# Shaping a nanobody against the helical face of Gp27

The target is Gp27, represented by a short chain that may be only part of the protein. Its site is almost entirely helical, joining an acidic N-terminal stretch to a later segment with exposed hydrophobic side chains.

Target sequence: MTYLEAVKEDRQQCMDGLKELVALPKLETRYTNLASIAINKEIKWLMACIHDMNKKIKLEEKKNDRN

Starting nanobody: EVQLVESGGGLVQAGGSLRLFCAASGFTLRFFVAAWLRQAPGKRREWVADIRISGYTRYADSVKDRFTISRDNAKNTVSLQMNSLKPEDTAIYFCARSDRYHAAADARDDDVYDYWGQGTQVTVSS

Structure prediction before any mutation:
């Protein structure tokens, strides 16, 4: 597996995780939305990971195109 | 609230084995690049191994074929199996995670980590 392939797989794992979290039913609680807060925090982190990986993949593809 | 806690260090004779553990709390370790680094007395901290989100692993040449990094997503832990230990493996071992800005960066760069633990001592006697 090349480094570019590994980063693409990392992105796919983050995208799969994000899809699963967005699809979860909302938790209904009388006292707190702690589970919802935790889920939204993870969604934010996954979106940041995907953004970072998109930038890296674009840079690596530019290097490969020059060859 | 983000914490990484290393354990499993100790004194072992050369040729022996140890397994280090890193427990993460306050975040889901699964979605980070995790690494083990070490620092021997009087030396700079050096990268030992990393594991990417995909499970892709890399090792320093000095530990390749002797050390194995692994991840347990169910327990939110990363571990380092160290076999055929040598006196030069004596160091404090740190578990670290990359930050989100550096999740795609080369984990060998020393400014890509935003959290790591206090370390666990490994001492290998001859």
């Amino acid at each position: 597996m090349t480094y570019l392939e590994a980063v693409k797989e990392d992105r796919q794992q983050c995208m799969d995780g994000l899809k699963e979290l967005v699809a979860l039913p909302k938790l209904e609680t009388r006292y707190t939305n702690l589970a919802s807060i935790a889920i939204n925090k993870e969604i934010k982190w996954l979106m940041a990971c995907i953004h970072d990986m998109n930038k890296k993949i674009k840079l690596e593809e530019k290097k490969n195109d020059r060859n | 609230e983000v914490q990484l806690v290393e354990s499993g260090g100790g004194l072992v004779q050369a040729g022996g084995s140890l397994r280090l553990f890193c427990a993460a709390s306050g975040f889901t370790l699964r979605f980070f690049v995790a690494a083990w680094l070490r620092q021997a007395p009087g030396k700079r901290r050096e990268w030992v191994a990393d594991i990417r989100i995909s499970g892709y692993t890399r090792y320093a040449d000095s530990v390749k074929d002797r050390f194995t990094i692994s991840r347990d997503n169910a327990k939110n832990t990363v571990s380092l199996q160290m076999n055929s230990l040598k006196p030069e493996d004596t160091a404090i071992y740190f578990c670290a995670r990359s930050d989100r800005y550096h999740a795609a960066a080369d984990a060998r760069d020393d400014d890509v980590y935003d959290y790591w633990g206090q370390g666990t001592q490994v001492t290998v006697s001859s």

Residues are numbered sequentially along each chain, without an antibody numbering scheme. All structures and outcomes are computed, so each verdict reflects a score for a modelled interface and no measured affinity. Each step mutates the running best and is compared with it.

## CDR3 and CDR2 across the helices

The first step, R100P+A104G, is superior to the start by the score and becomes the running best. The start has no reliable binding mode, whereas P100 now rests against target C49 and M53, and G104 grazes target Y3 and K56. A compact, nonpolar ring plausibly suits these sulfur-containing side chains better than arginine does, although this step cannot apportion credit.

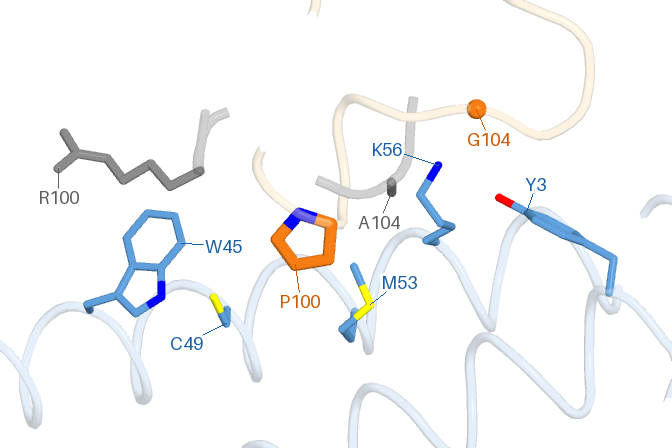
R100P+A104G near target Y3, W45, C49, M53 and K56, with the old binder laid onto the new pose, old side chains gray, new ones orange and target residues blue. Dashes in these pictures mark polar contacts in a single prediction; the discussion ignores those that don't recur across predictions.

I53P raises predicted affinity and is carried forward. Both residues lie against target D10 and Q13, but proline, lacking an amide hydrogen, loses the backbone hydrogen bond to D10. Meanwhile, binder F31 trades target E42 for Q13 and W45, and P100 reaches target D10. The benefit may lie in these adjustments.

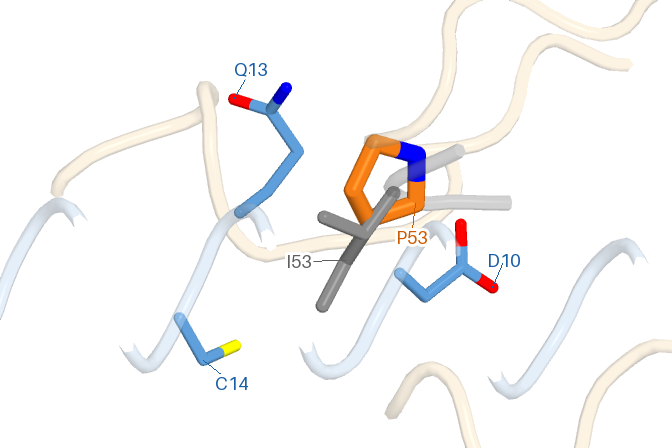
I53P beside target D10, Q13 and C14.

## The CDR1 aromatics and neighbouring loops

F32I+S54T is predicted to be severely damaging, and no reliable pose remains. In the running best, F32 lies against target W45, while S54 touches target E9 and hydrogen-bonds to D10 through both backbone and side chain. Either losing the aromatic ring or crowding the serine site with a methyl group could be responsible.

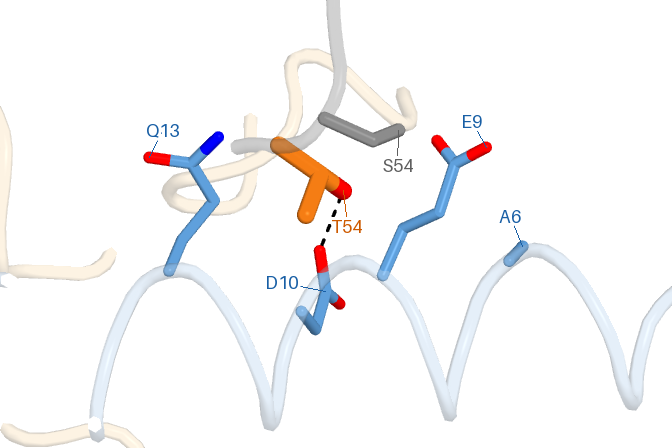
S54T beside target A6, E9, D10 and Q13.

F31R+P100H+A103L is far inferior by the score. F31 had filled a broad patch formed by target Q13, C14, G17, W45 and L46; arginine keeps W45 and forms a salt bridge with target E42. The pose shifts, with H100 moving to target W45 and L103 taking over C49 and M53. The new pairings apparently cannot replace the old packing and CDR1's lost polar bonds.

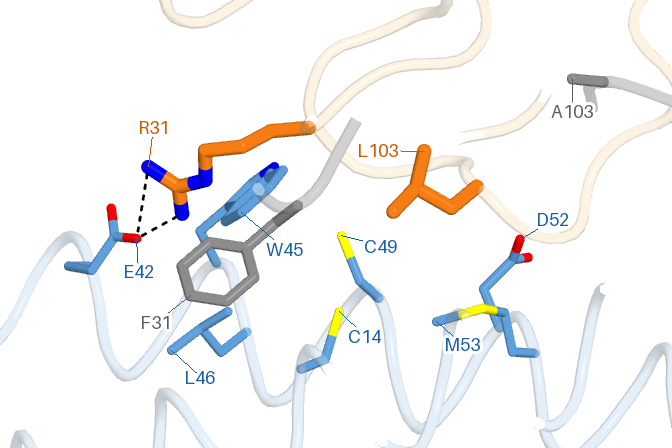
F31R and A103L among target C14, E42, W45, L46, C49, D52 and M53.

## At and behind the edge of the interface

With A105G, predicted affinity is higher, and the mutation joins the running best. Neither residue touches the target steadily, but in CDR2, R52 gains contact with target Y3 and S54 bonds to the backbone of target A6, while P100 leaves target D10. A more flexible CDR3 may let the neighbouring loop settle.

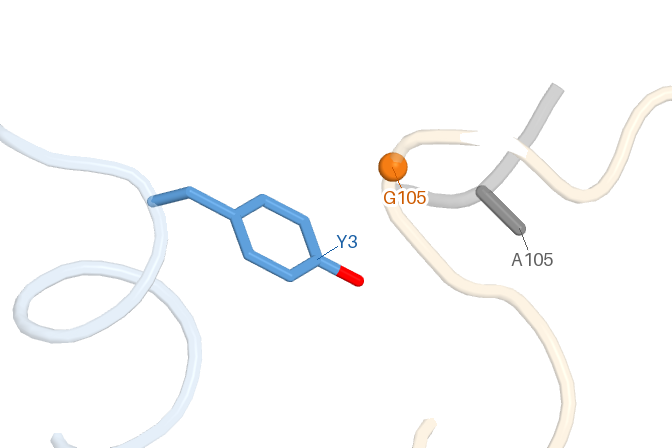
A105G near target Y3.

S98L is predicted to be tolerated, scoring about the same, and is not retained. Position 98 makes no lasting contact either way, yet the pose moves. Binder V2 and F27 gain target W45, while R30 loses its bonds to target Q13 and E20, changes that may cancel out.

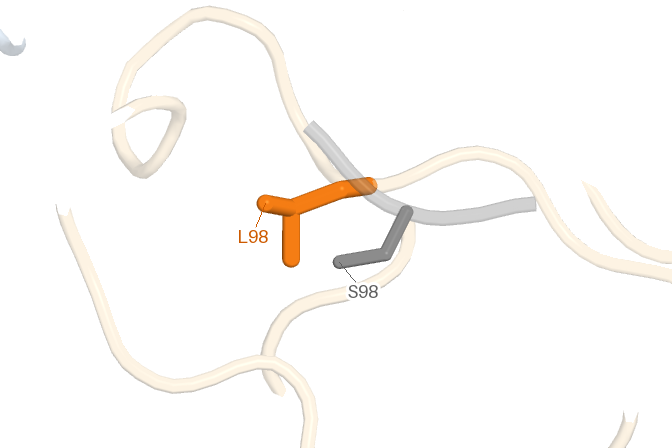
S98L, with no target residue close enough to draw.

A34M+P53I+G104A gives much lower predicted affinity. M34 stays off the target, I53 restores the backbone bond to target D10, and A104, like glycine, only brushes target Y3 and K56. Elsewhere, R30 and F31 lose target Q13, and S54 loses its bond to target A6, suggesting an indirect cost.

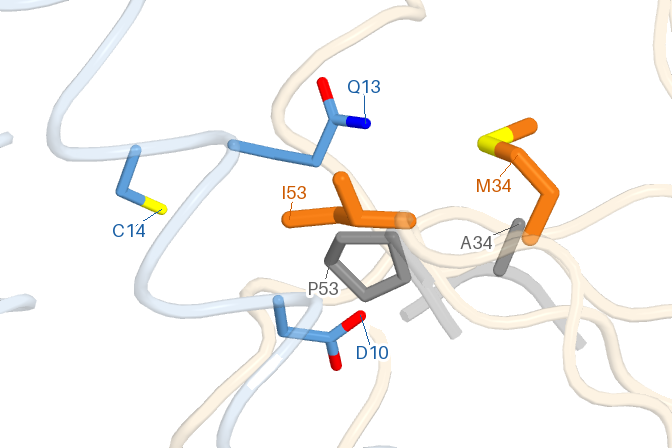
P53I and A34M with target D10, Q13 and C14.

G104A alone is inferior by the score. Alanine sits more firmly against target Y3, but binder R52 loses its packing there, and the bonds from R30 to target Q13 and S54 to target A6 disappear. Glycine may therefore help by leaving room around Y3.

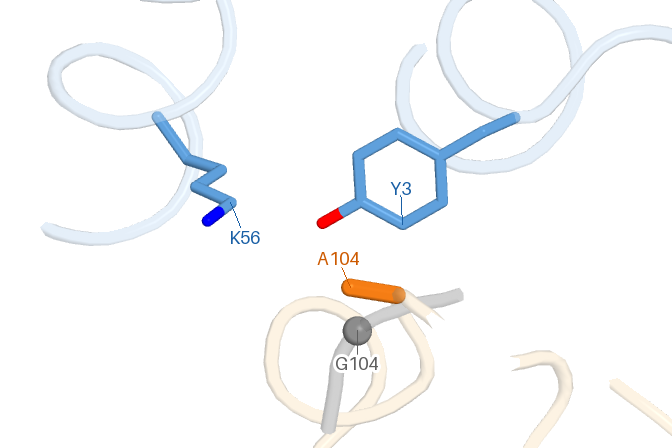
G104A beside target Y3 and K56.

A34M alone is also predicted to be damaging. The position still has no steady contact, but T28 loses its bond to target E42, and R30 and P53 lose target Q13, although binder Y56 gains target T2. The larger side chain may displace the loops from within, unfavourably in this background.

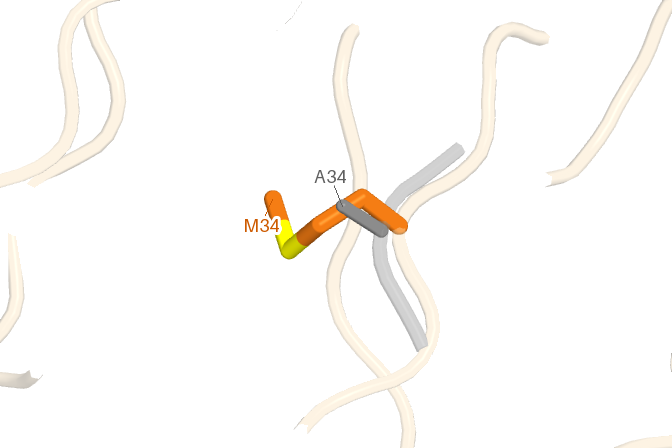
A34M, with no target residue within drawing range.

## The polar rim and hydrophobic centre

T28S+F32S+Y101T sharply lowers predicted affinity. S28 loses threonine's hydrogen bond to target E42, and S32 scarcely reaches target W45. T101 keeps tyrosine's contacts with target D52, M53 and K56 and adds a backbone bond to K56, but gives up C49. All three side chains shrink, so reduced coverage is a likely cause.

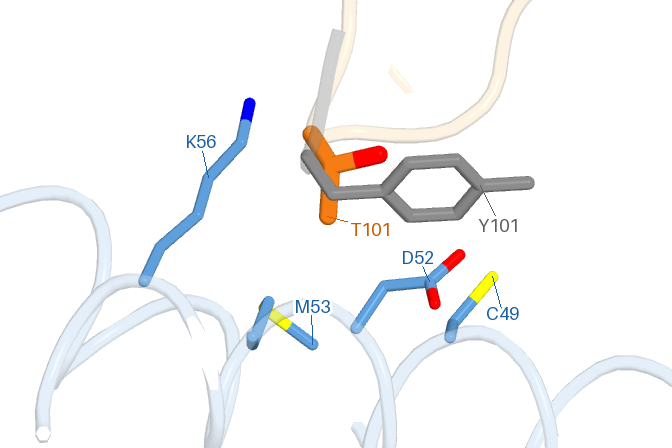
Y101T beside target C49, D52, M53 and K56.

R30K is far inferior by the score and leaves no dependable pose. Arginine had both hydrogen-bonded to target Q13 and formed a salt bridge with target E20. Since lysine preserves the charge, the reach and multiple hydrogen-bond donors of the guanidinium group probably matter.

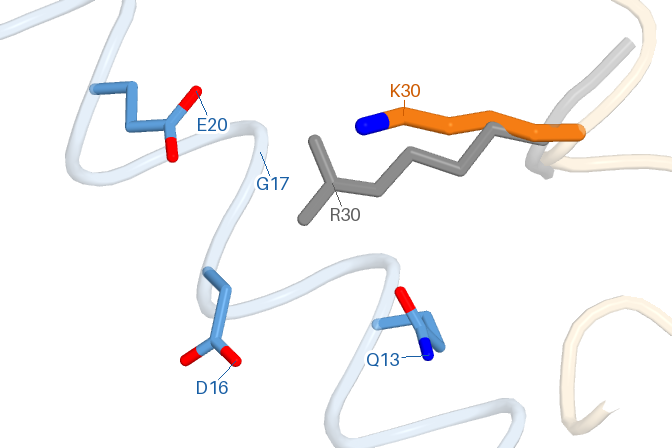
R30K near target Q13, D16, G17 and E20.

For P100E+Y101L, predicted affinity is much lower. E100 exchanges packing against target C49 and M53 for a salt bridge with K56, while L101 touches target D10 and M53 in place of tyrosine's broader footprint. Neither now covers C49, a loss that the added charge pair seems unable to offset.

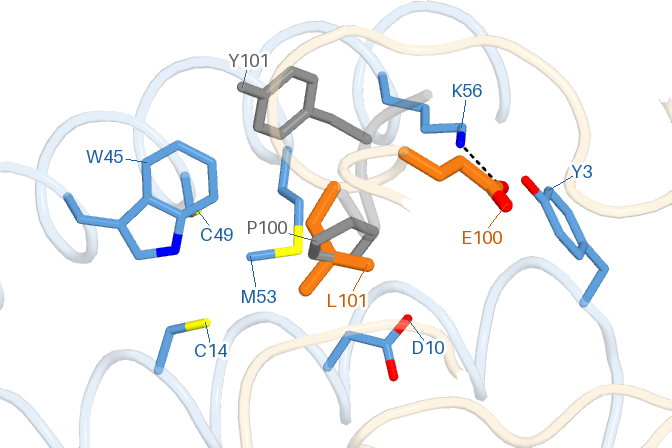
P100E+Y101L among target Y3, D10, C14, W45, C49, M53 and K56.

P100F+G105H is predicted to be strongly damaging, and the binder cannot be placed reliably. Phenylalanine may be too bulky for proline's seat on target C49 and M53, or histidine may restrict the loop at the non-contacting position 105.

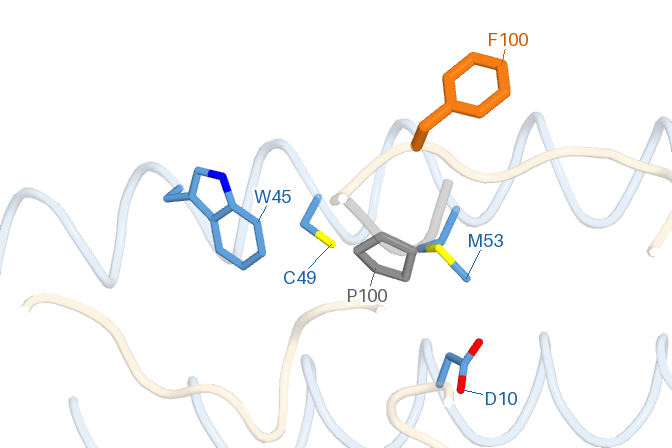
P100F laid onto the earlier design's pose, near target D10, W45, C49 and M53.

T28Y is markedly inferior by the score. Tyrosine only skims target E42, to which threonine had hydrogen-bonded, and binder Y56 loses target M1. Serine also missed that bond, in a combined variant, suggesting that threonine's short, branched shape matters beyond its hydroxyl.

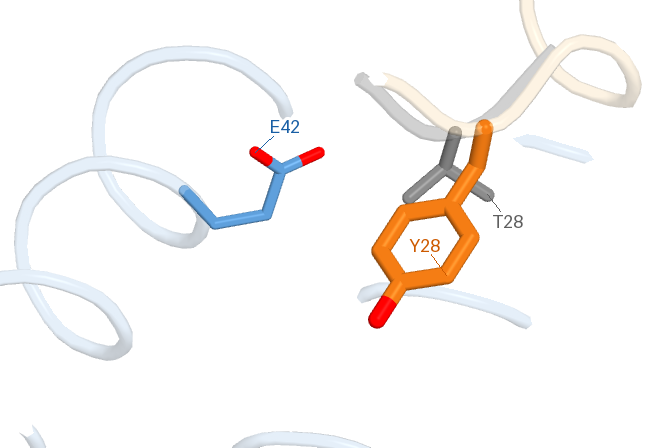
T28Y beside target E42.

P100E alone lowers predicted affinity greatly, with no credible pose. This isolates the cost of replacing proline with glutamate, which probably reflects a charge placed against nonpolar target C49 and M53, a loss of backbone rigidity, or both.

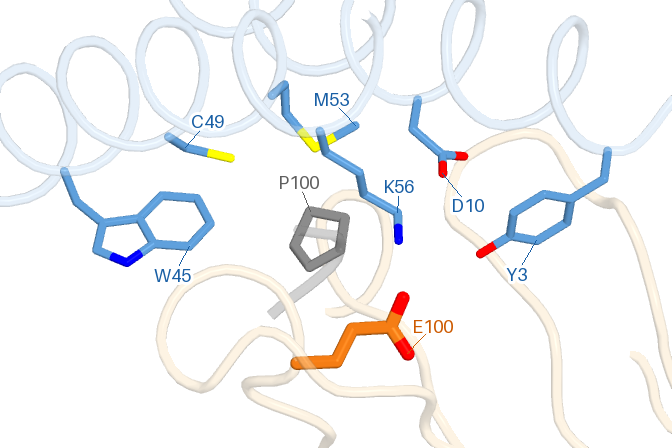
P100E laid onto the earlier design's pose, near target Y3, D10, W45, C49, M53 and K56.

T28K+F31A+S54R is predicted to be highly damaging and yields no settled complex. It alters three anchors at once: T28 on target E42, F31 on the patch around target G17 and L46, and S54 on target A6, E9 and D10. Adding positive charge near these acids does not appear to compensate for lost fit.

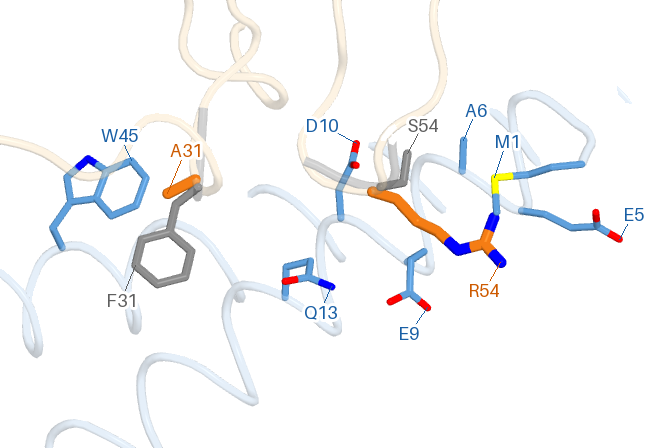
S54R and F31A with target M1, E5, A6, E9, D10, Q13 and W45.

F32S+P100A is far inferior by the score, again without a trustworthy pose. The mutations trim the rings that covered target W45, C49 and M53, plausibly leaving too little hydrophobic contact, though their separate effects are unknown.

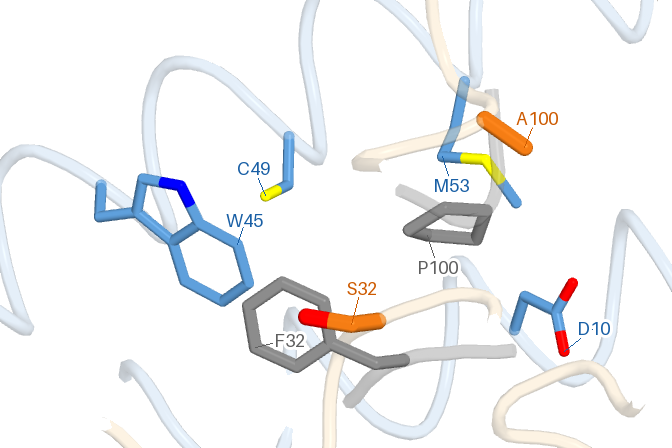
F32S+P100A near target D10, W45, C49 and M53.

## The loop bases and CDR2

A34M+P53I+S98L has higher predicted affinity and becomes the running best. M34 and L98 make no steady target contact, while I53 keeps proline's packing and regains the backbone bond to target D10. The pose shifts, bringing binder V2 and F27 onto target W45 and the T28 backbone into a bond with target E42. In exchange, R30 loses target Q13, and F31 loses target Q13 and C14.

Individually, A34M was inferior, S98L neutral and isoleucine less favoured than proline, so the gain appears to depend on the combination. L98 may promote a pose that accommodates the other two.

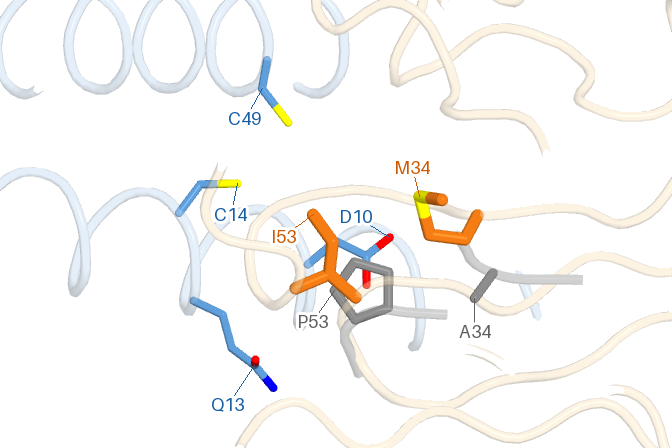
P53I and A34M with target D10, Q13, C14 and C49.

## The interface as a whole

The overall best carries A34M+S98L+R100P+A104G+A105G, with position 53 back at isoleucine. It is far superior to the start by the score, and its interface is predicted with moderate confidence.

Final sequence: EVQLVESGGGLVQAGGSLRLFCAASGFTLRFFVMAWLRQAPGKRREWVADIRISGYTRYADSVKDRFTISRDNAKNTVSLQMNSLKPEDTAIYFCARLDPYHAGGDARDDDVYDYWGQGTQVTVSS

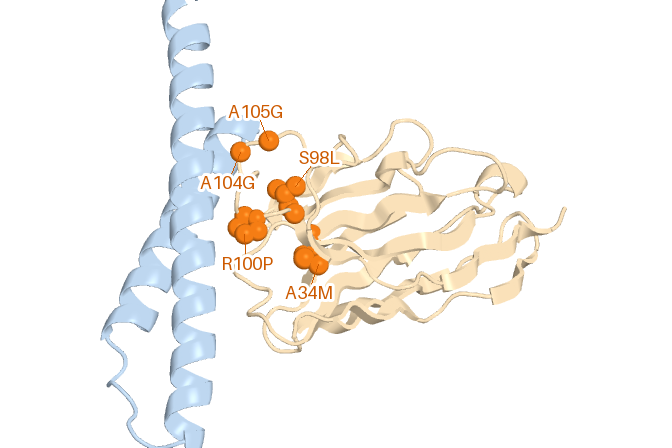
The final complex, with the target pale blue, the binder pale orange and side chains that differ from the start as orange spheres.

The predictions favour a binder that surrounds target W45 with nonpolar groups, here V2, F27, F32 and P100, and sets the F31 ring against target G17 and L46. In the final pose, P100 also makes a backbone bond to target C49, Y101 meets target A48, and the backbones of A103 and G104 bond to target D52. On the acidic surface, they favour specific geometry: R30 for target E20, T28 for target E42, and R52, the I53 backbone and a small S54 for target D10. Binder Y56 covers the target's N-terminus.

Glycine is preferred at binder positions 104 and 105, and M34 is favoured only alongside I53 and L98. The predictions argue against glutamate at 100, lysine at 30 and tyrosine at 28, and against combinations that strip aromatic rings from 31, 32 or 101, even when a new salt bridge results.